Interviewer: The target is a bacterial TfoX N-terminal domain-containing protein: MTDPYASVKAHFEDVEGVIVNAGRGAQGLKVGKKMFAMFYKGDLLLTLPEARVEALIAAGRGLPFDPGTGKVMKNRVLIPASKKRTWIKLCEEAAEAAG

The starting antibody Fv is: VH: DVQLQESGPSLVKPSQTLSLTCSVTGDSITRRIWSWIRKFPGNRLEYMGYVGYSGRTFYNPSLKSRISITRDTSKNQYYLDLNSVTTEDTATYYCANNPLEYWGQGTLVTVSA VL: DIVLTQSPATLSVTPGNSVSLSCRASQSVDEYLHWYQQKSHESPRLLIKYASESVSGIPSRFSGSGSGTDFTLSINSVETEDFGMYFCQQSETPLLTFGGGTKLEIK

Structure prediction before any mutation:
Amino acid sequence: MTDPYASVKAHFEDVEGVIVNAGRGAQGLKVGKKMFAMFYKGDLLLTLPEARVEALIAAGRGLPFDPGTGKVMKNRVLIPASKKRTWIKLCEEAAEAAG
Amino acid sequence: DVQLQESGPSLVKPSQTLSLTCSVTGDSITRRIWSWIRKFPGNRLEYMGYVGYSGRTFYNPSLKSRISITRDTSKNQYYLDLNSVTTEDTATYYCANNPLEYWGQGTLVTVSA
Amino acid sequence: DIVLTQSPATLSVTPGNSVSLSCRASQSVDEYLHWYQQKSHESPRLLIKYASESVSGIPSRFSGSGSGTDFTLSINSVETEDFGMYFCQQSETPLLTFGGGTKLEIK
């Protein structure tokens, strides 16, 4: 079985201040207690400032995220697995915004 | 399917405000990001800006002092206001969603004394 | 601004032949390059998204390739309905920009 997040996890294992969360519950990347990237159903869910989220979606670089409420979350953007090559750079941006 | 329809005046005098409406059917305007694009004589396309989910806007820096994009979610419409127009603003104006997939038919606006 | 340069400006082709249209970006836009067709008195029609992804309802004779700064739209076995303007458009930045277009005309 291939882990779609293996390269992202490997990249951040040696990055000071970033915690690769592999325990129970939501999986992802944290700065302190703040999860800035969530491993979501084979895609990558990022926490970023609202203006940055809208810019990424407007450019077609990410998708709006609705957790099933009928309402788009303004500070979340979903980066599909088909755009996986962009994940590491976007995670670095999200880590910086979290810190 | 999402459909967009531009409406507004076809002739505007210099120094006035160009005001256009885009009517959207087939989806709520709160679920997408909506933009305006114009095509000048000679086939040059210019992206003008968008209005996002919360009503937040992005504007082309070349237009920043003259442009306003707003929406009315109860009417499922969004709007373009372009102030202080000159003859160089003569163009076909399109509304579209972002990413640019669905386009209106376009409306020619002529700026002339 | 990211400048997109399309070549050639005009391309004359006999129906049944294949053609390639070029779009070059002034800096990398990764895969965020899209192709549109615009016929006279019509709105732009999305043909190819993200450099090479097909769009529902677009004939399979249209295909795209490239990444970074050099992109190609290919039309295999051109049909008379294909003539018109073709534009590339980048979405790497919030300020979307378009190429100057290629006019495809029937020889």

Designer: Every structure here, and every gain, loss or neutral effect, is computed rather than measured.

Interviewer: Numbering each chain sequentially, with HC and LC marking the antibody's heavy and light chains and target residues unprefixed, what does HC Ile33Val + Tyr50Met + Tyr53Trp do?

Designer: It underperforms in silico. The original residues cover the target helix at Glu54, Ile57 and Ala58. The variant cannot be placed reliably, so its contacts offer no explanation.

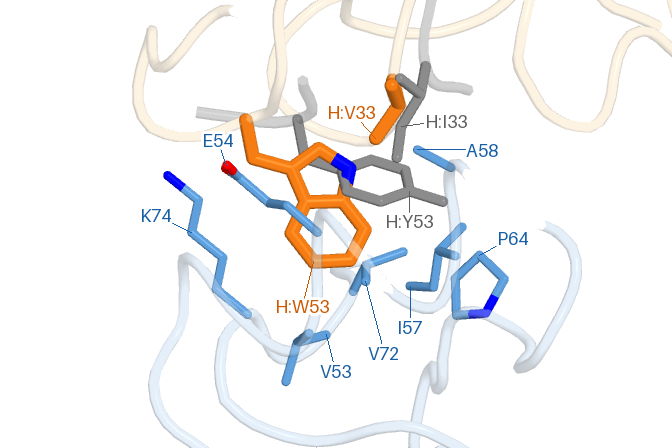
HC Tyr53Trp + Ile33Val near Glu54, Ile57 and Ala58, with old side chains gray, new ones orange and target residues blue. Throughout, dashed lines are the polar contacts of just the one model drawn; the discussion ignores those that don't recur across predictions.

Interviewer: And HC Tyr50Phe + LC Asp30Tyr + LC Ser91Asn?

Designer: The predicted effect is negative. Originally, HC Tyr50 rests on Ala58, LC Asp30 pairs with Arg85, and LC Ser91 hydrogen-bonds to the Ala59 backbone. Removing the acid may matter, but the new binding geometry is uncertain.

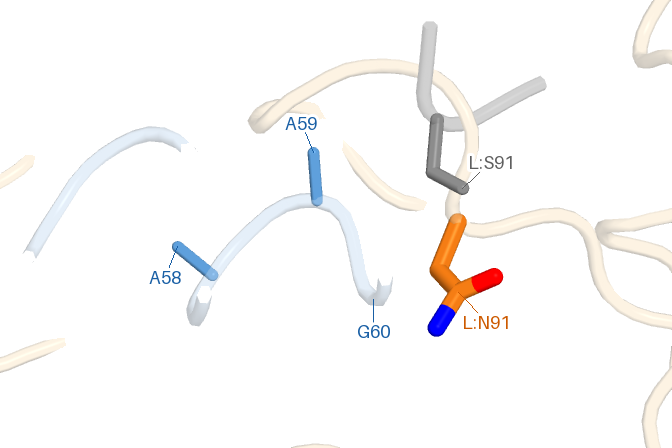
LC Ser91Asn beside Ala58, Ala59 and Gly60.

Interviewer: What about HC Arg32Asn + Ile33Val + Pro99Gly?

Designer: It is a far better predicted binder and becomes the current lead. Where proline lay against Gly60, HC Gly99 forms a backbone-to-backbone hydrogen bond with Ala58. HC Val33 keeps isoleucine's contacts, and HC Asn32 grazes Ile57 and Pro64, where arginine had no steady partner. HC Tyr50 gains a bond to the Ala55 backbone, while HC Ser54 and HC Asn98 lose hydrogen bonds. Glycine has the flexibility and backbone NH that proline lacks, which plausibly helps, though its contribution isn't isolated.

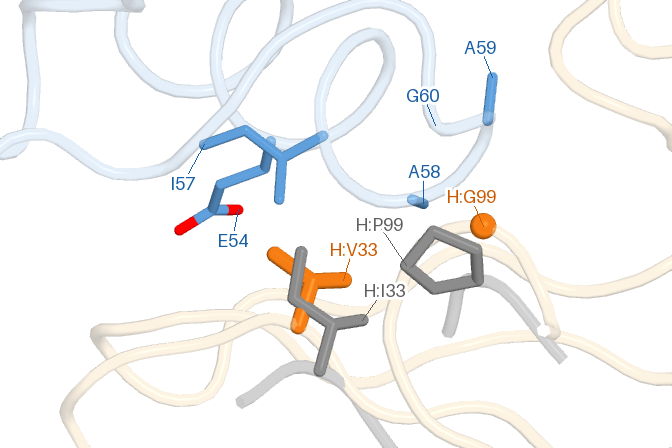
HC Ile33Val + Pro99Gly with Ile57, Ala58 and Gly60.

Interviewer: How does HC Arg56Phe + LC Tyr50Trp + LC Ser91Ile compare with that?

Designer: It is a poorer predicted binder. All the new side chains touch the target, but HC Arg56's salt bridges to Glu50 and Glu54 disappear, as do the replaced LC residues' hydrogen bonds to the backbone from Ala59 to Arg61. Hydrophobic contact seems an inadequate substitute here.

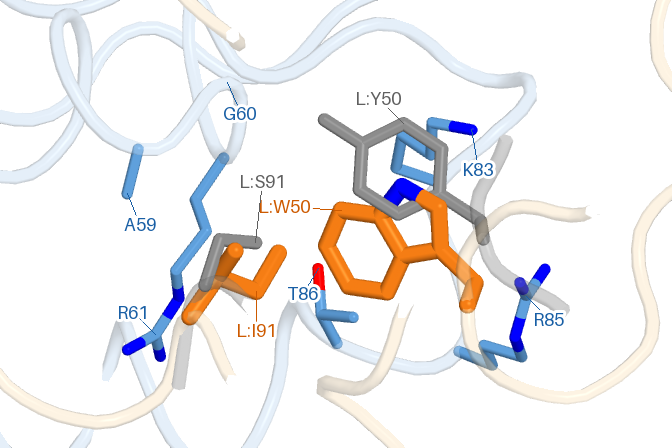
LC Tyr50Trp + Ser91Ile around Ala59, Arg61 and Lys83.

Interviewer: And LC Ser91Gly alone?

Designer: The predicted effect is positive, so it is carried forward. Serine's bond to Ala59 goes, and glycine only brushes Ala59 and Arg61. LC Tyr50 trades its bond to the Arg61 backbone for packing against Gly60. Removing the side chain may let this target loop settle more comfortably.

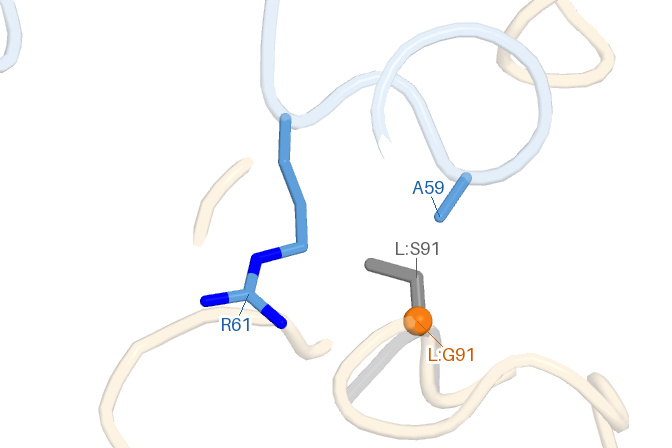
LC Ser91Gly next to Ala59 and Arg61.

Interviewer: What happens with HC Arg56Ser + HC Asn98Lys + LC Tyr50Phe?

Designer: It is predicted to be very harmful. It removes the charge that pairs with Glu50 and Glu54 and the hydroxyl that can bond to Gly60, and puts lysine at a position touching hydrophobic Ile57. Any of these might hurt, but no dependable arrangement emerges to check.

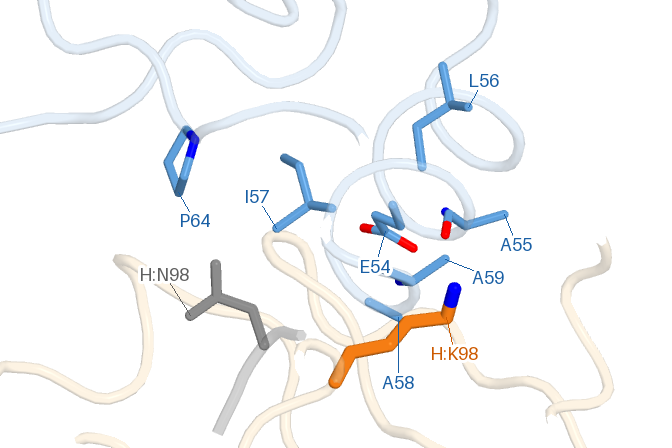
HC Asn98Lys overlaid on the earlier design's pose, near Ile57, Ala58 and Pro64.

Interviewer: And HC Ser54Asp + HC Arg56Asn + LC Glu31Leu?

Designer: The predicted effect is neutral, so the lead stands. HC Asp54 turns a faint contact with Lys74 into a salt bridge but sits near the like-charged Glu50. HC Asn56 replaces salt bridges to Glu50 and Glu54 with hydrogen bonds, and LC Leu31 packs against Arg85 instead of pairing with it. Gains and losses may cancel.

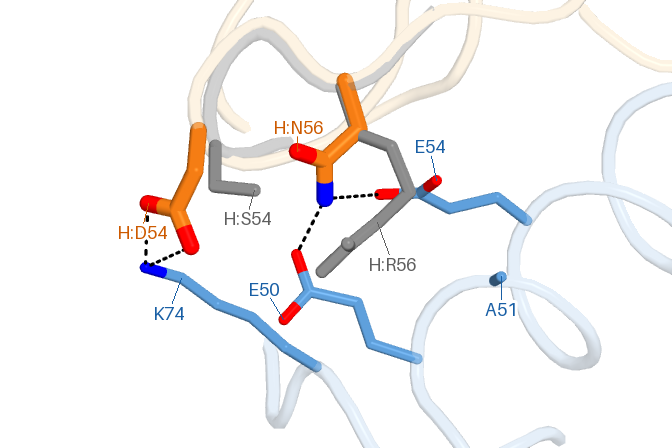
HC Arg56Asn + Ser54Asp with Glu50, Glu54 and Lys74.

Interviewer: What does HC Asn98Ile do?

Designer: It underperforms badly in silico. Asparagine rests against Ile57, whereas isoleucine hardly reaches it, and LC Tyr50 loses its packing against Gly60. A beta-branched side chain may distort this loop, though the contact changes look small for such a drop.

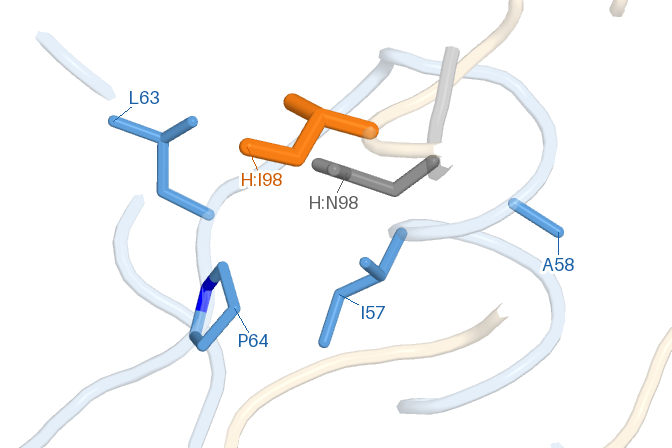
HC Asn98Ile near Ile57, Leu63 and Pro64.

Interviewer: How about HC Asn32Gln + LC Gly91Ser + LC Glu92Pro?

Designer: That is a much poorer predicted binder. HC Gln32 loses asparagine's light contacts, and LC Pro92 keeps a backbone bond to Arg61 but forfeits the salt bridge. LC Ser91 regains its Ala59 bond, yet reverses a helpful mutation, so the damage may be shared.

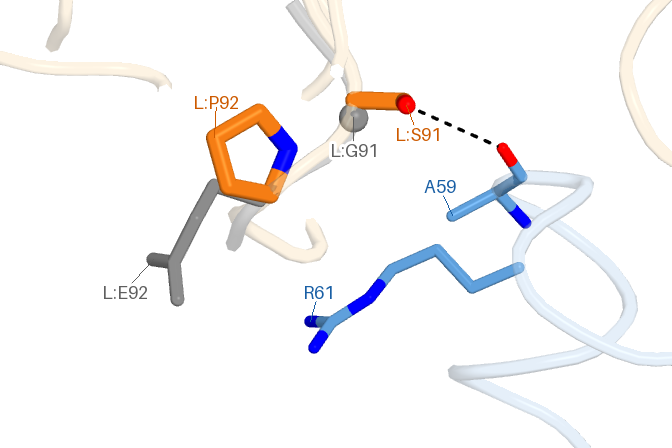
LC Gly91Ser + Glu92Pro beside Ala59 and Arg61.

Interviewer: And HC Tyr53Leu?

Designer: It is predicted to be harmless, but isn't adopted. Leucine keeps the backbone bond to Glu54 and the packing against Val72 and Lys74, giving up contact with Ile57 and Pro64. New packing by HC Arg31 and HC Ser54 may compensate.

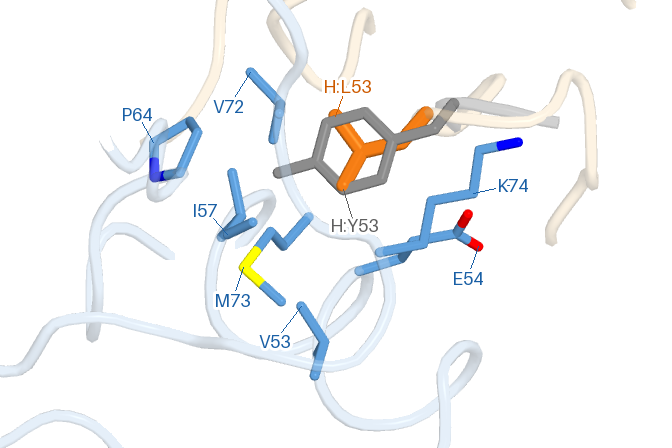
HC Tyr53Leu among Glu54, Val72 and Lys74.

Interviewer: What about HC Asn98Gly?

Designer: It performs about equally in silico, and the lead is unchanged. Contact with Ile57 fades at this position, but HC Gly99 gains a backbone bond to that residue, perhaps offsetting the loss.

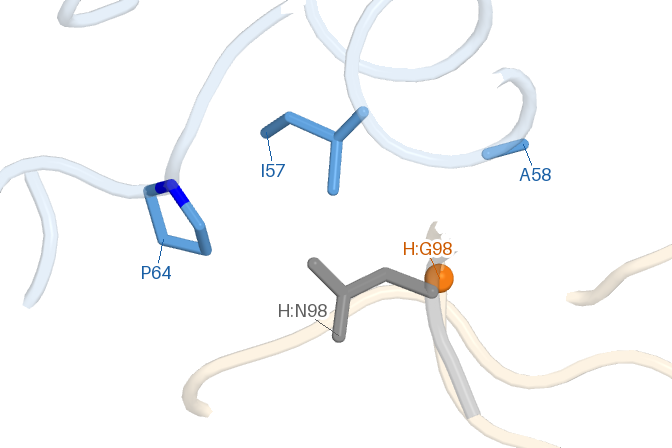
HC Asn98Gly with Ile57, Ala58 and Pro64.

Interviewer: And HC Ile29Val + Tyr53Leu + Thr57Ala?

Designer: This variant outperforms the current lead in silico and replaces it. HC Leu53 covers Glu54, Val72 and Lys74, without tyrosine's reach to Ile57 and Pro64. HC Ser54 gains hydrogen bonds to Glu54, while HC Arg56 releases Glu54 and Ala51 but keeps Glu50. HC positions 29 and 57 have no steady target contact before or after. Since leucine alone is neutral, one or both may help indirectly, by repositioning the loops.

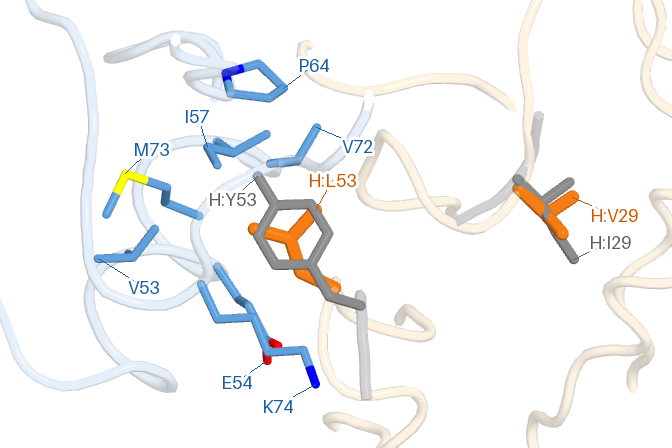
HC Tyr53Leu + Ile29Val with Glu54, Val72 and Lys74.

Interviewer: How does HC Val33Ile + Leu53Phe + Gly99Pro fare?

Designer: The predicted effect is strongly negative. HC Ile33 keeps valine's partners, and HC Phe53 swaps Lys74 for Ile57 and Pro64. HC Pro99 loses the backbone bond to Ala58, and HC Tyr50 lets go of Ala55. This mirrors the earlier gain, suggesting that HC Gly99, HC Val33 or both help seat the helix.

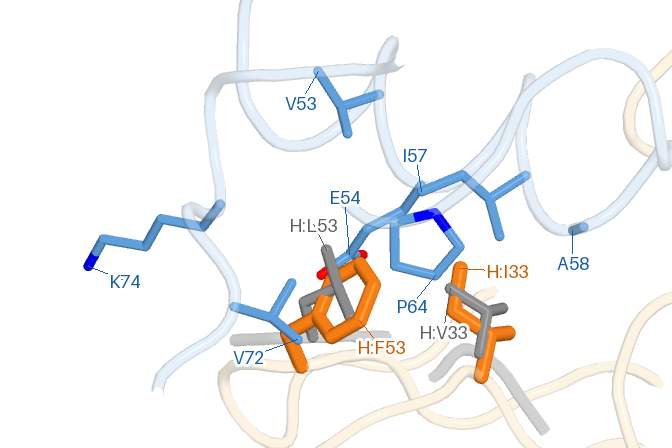
HC Leu53Phe + Val33Ile near Glu54, Ile57 and Val72.

Interviewer: And HC Tyr50Phe by itself?

Designer: It is predicted to be harmless, though tyrosine stays. The ring still covers Glu54, Ala55 and Ala58, so the lost hydrogen bond to Ala55 appears dispensable.

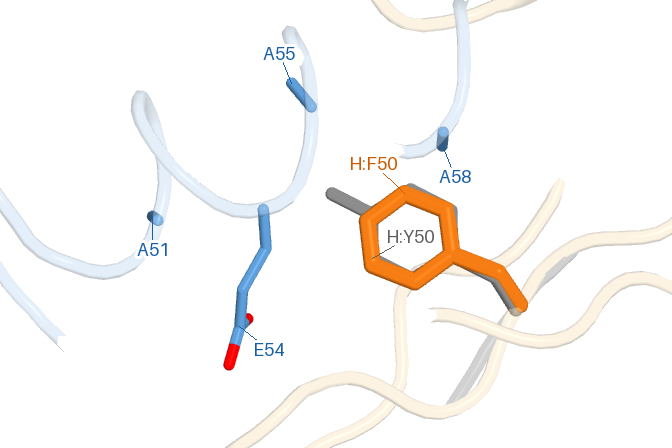
HC Tyr50Phe beside Glu54, Ala55 and Ala58.

Interviewer: What about HC Val33Thr + Leu53His + Arg56Lys?

Designer: It underperforms in silico. The contacts don't explain why: each position keeps its partners, and threonine even adds a bond to the Ala58 backbone. Burying more polar groups at HC positions 33 and 53 might carry a cost.

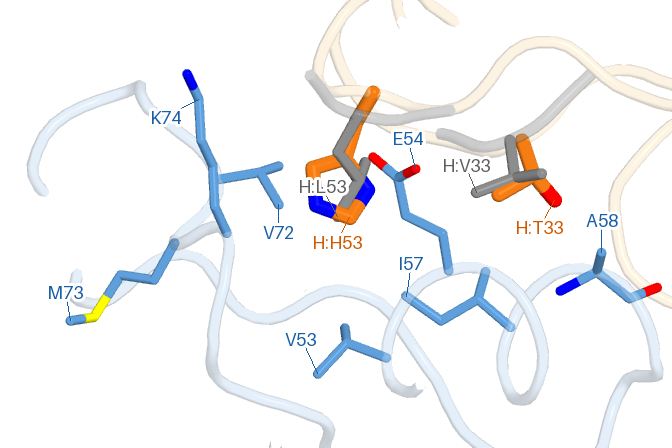
HC Leu53His + Val33Thr with Glu54, Ala58 and Val72.

Interviewer: And HC Arg31His + LC Tyr32Arg + LC Tyr50Lys?

Designer: It is a far poorer predicted binder. HC His31 keeps Gly70 and Val72 but loses arginine's salt bridge to Asp66. LC Arg32 puts positive charge beside Arg61, where tyrosine made a hydrogen bond, and LC Lys50 loses the Gly60 bond and only skims Ser82 and Lys83. LC Asp30 also loses its pairing with Lys89. Repulsion from this basic patch probably contributes.

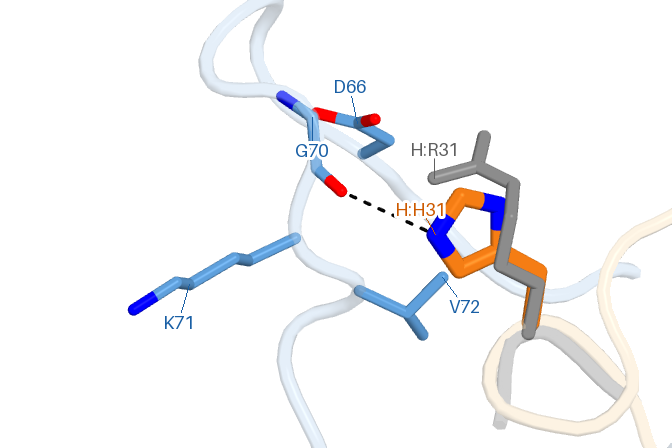
HC Arg31His near Asp66, Gly70 and Val72.

Interviewer: What does HC Asn98Gly + LC Val29Ile + LC Ser54Leu do?

Designer: The predicted effect is neutral, and none is kept. Neither LC position engages the target steadily, before or after. Glycine again loosens contact with Ile57 as HC Gly99 bonds to its backbone. LC Tyr50 gains a bond to Arg61, while LC Asp30 loses Lys89.

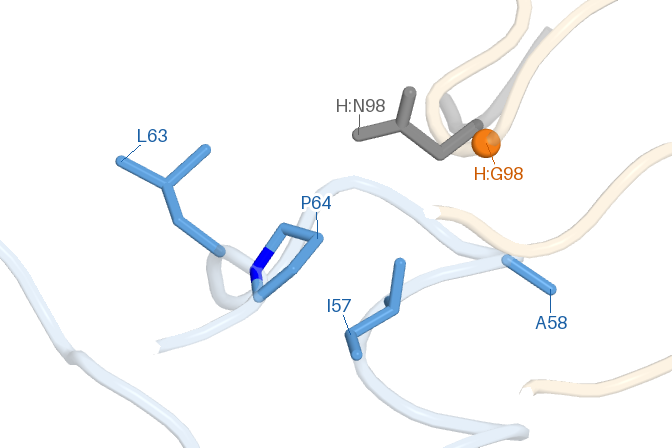
HC Asn98Gly beside Ile57, Ala58 and Leu63.

Interviewer: And HC Tyr50Trp + HC Ser54Ala + LC Glu31Asp?

Designer: It is predicted to be very harmful. HC Trp50 loses Ala55, and HC Ala54 exchanges hydrogen bonds to Glu54 for contact with Lys74. LC Asp31 still pairs with Arg85 but no longer packs against it. Added salt bridges from HC Arg56 and LC Glu92 don't rescue the variant, perhaps because the helix fits less well.

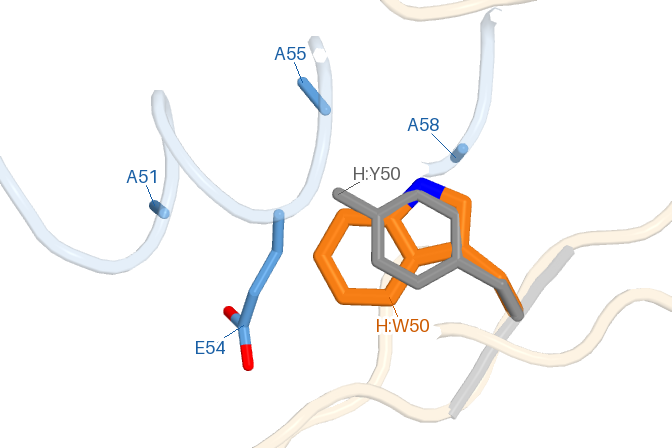
HC Tyr50Trp with Glu54, Ala55 and Ala58.

Interviewer: Which design comes out best overall?

Designer: The one carrying HC Ile29Val + Arg32Asn + Ile33Val + Tyr53Leu + Thr57Ala + Pro99Gly, together with LC Ser91Gly. It is a far better predicted binder than the start, with a confidently modelled interface: VH: DVQLQESGPSLVKPSQTLSLTCSVTGDSVTRNVWSWIRKFPGNRLEYMGYVGLSGRAFYNPSLKSRISITRDTSKNQYYLDLNSVTTEDTATYYCANNGLEYWGQGTLVTVSA VL: DIVLTQSPATLSVTPGNSVSLSCRASQSVDEYLHWYQQKSHESPRLLIKYASESVSGIPSRFSGSGSGTDFTLSINSVETEDFGMYFCQQGETPLLTFGGGTKLEIK

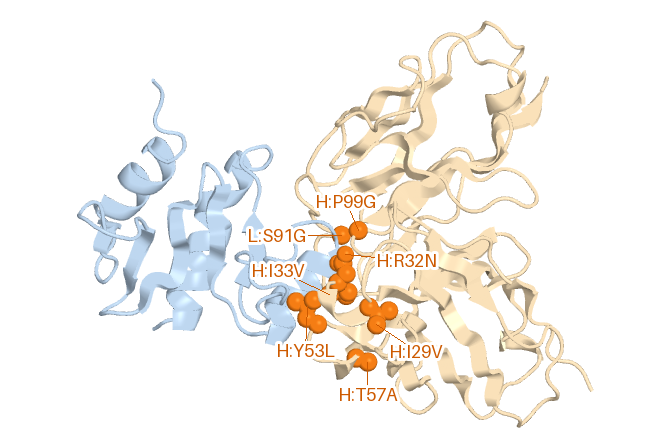
The final complex, with the target pale blue, the binder pale orange and side chains that differ from the start as orange spheres.

Interviewer: So what does this target want from a binder?

Designer: The predictions favor a close fit from Glu54 to Arg61, with glycine at LC 91 and the combination of HC Val33 and HC Gly99, whose backbone bonds to Ala58. HC 50 accepts tyrosine or phenylalanine, and HC 98 asparagine or glycine. HC Leu53 is favored in company with HC Val29 and HC Ala57.

Around that core, they favor complementary polar groups. HC Arg31, Ser54 and Arg56 meet the target's Asp66, Glu54 and Glu50, respectively. LC Asp30, Glu31 and Glu53 face its Lys89, Arg85 and Lys83, while LC Tyr32 and LC Tyr50 hold the loop at Gly60 and Arg61. Not every salt bridge appears essential.

The clearest thing to avoid is isoleucine at HC 98. Combined mutations also argue, less directly, against proline at HC 99 or LC 92, tryptophan at HC 50, larger residues at LC 91, and positive charges facing the basic patch.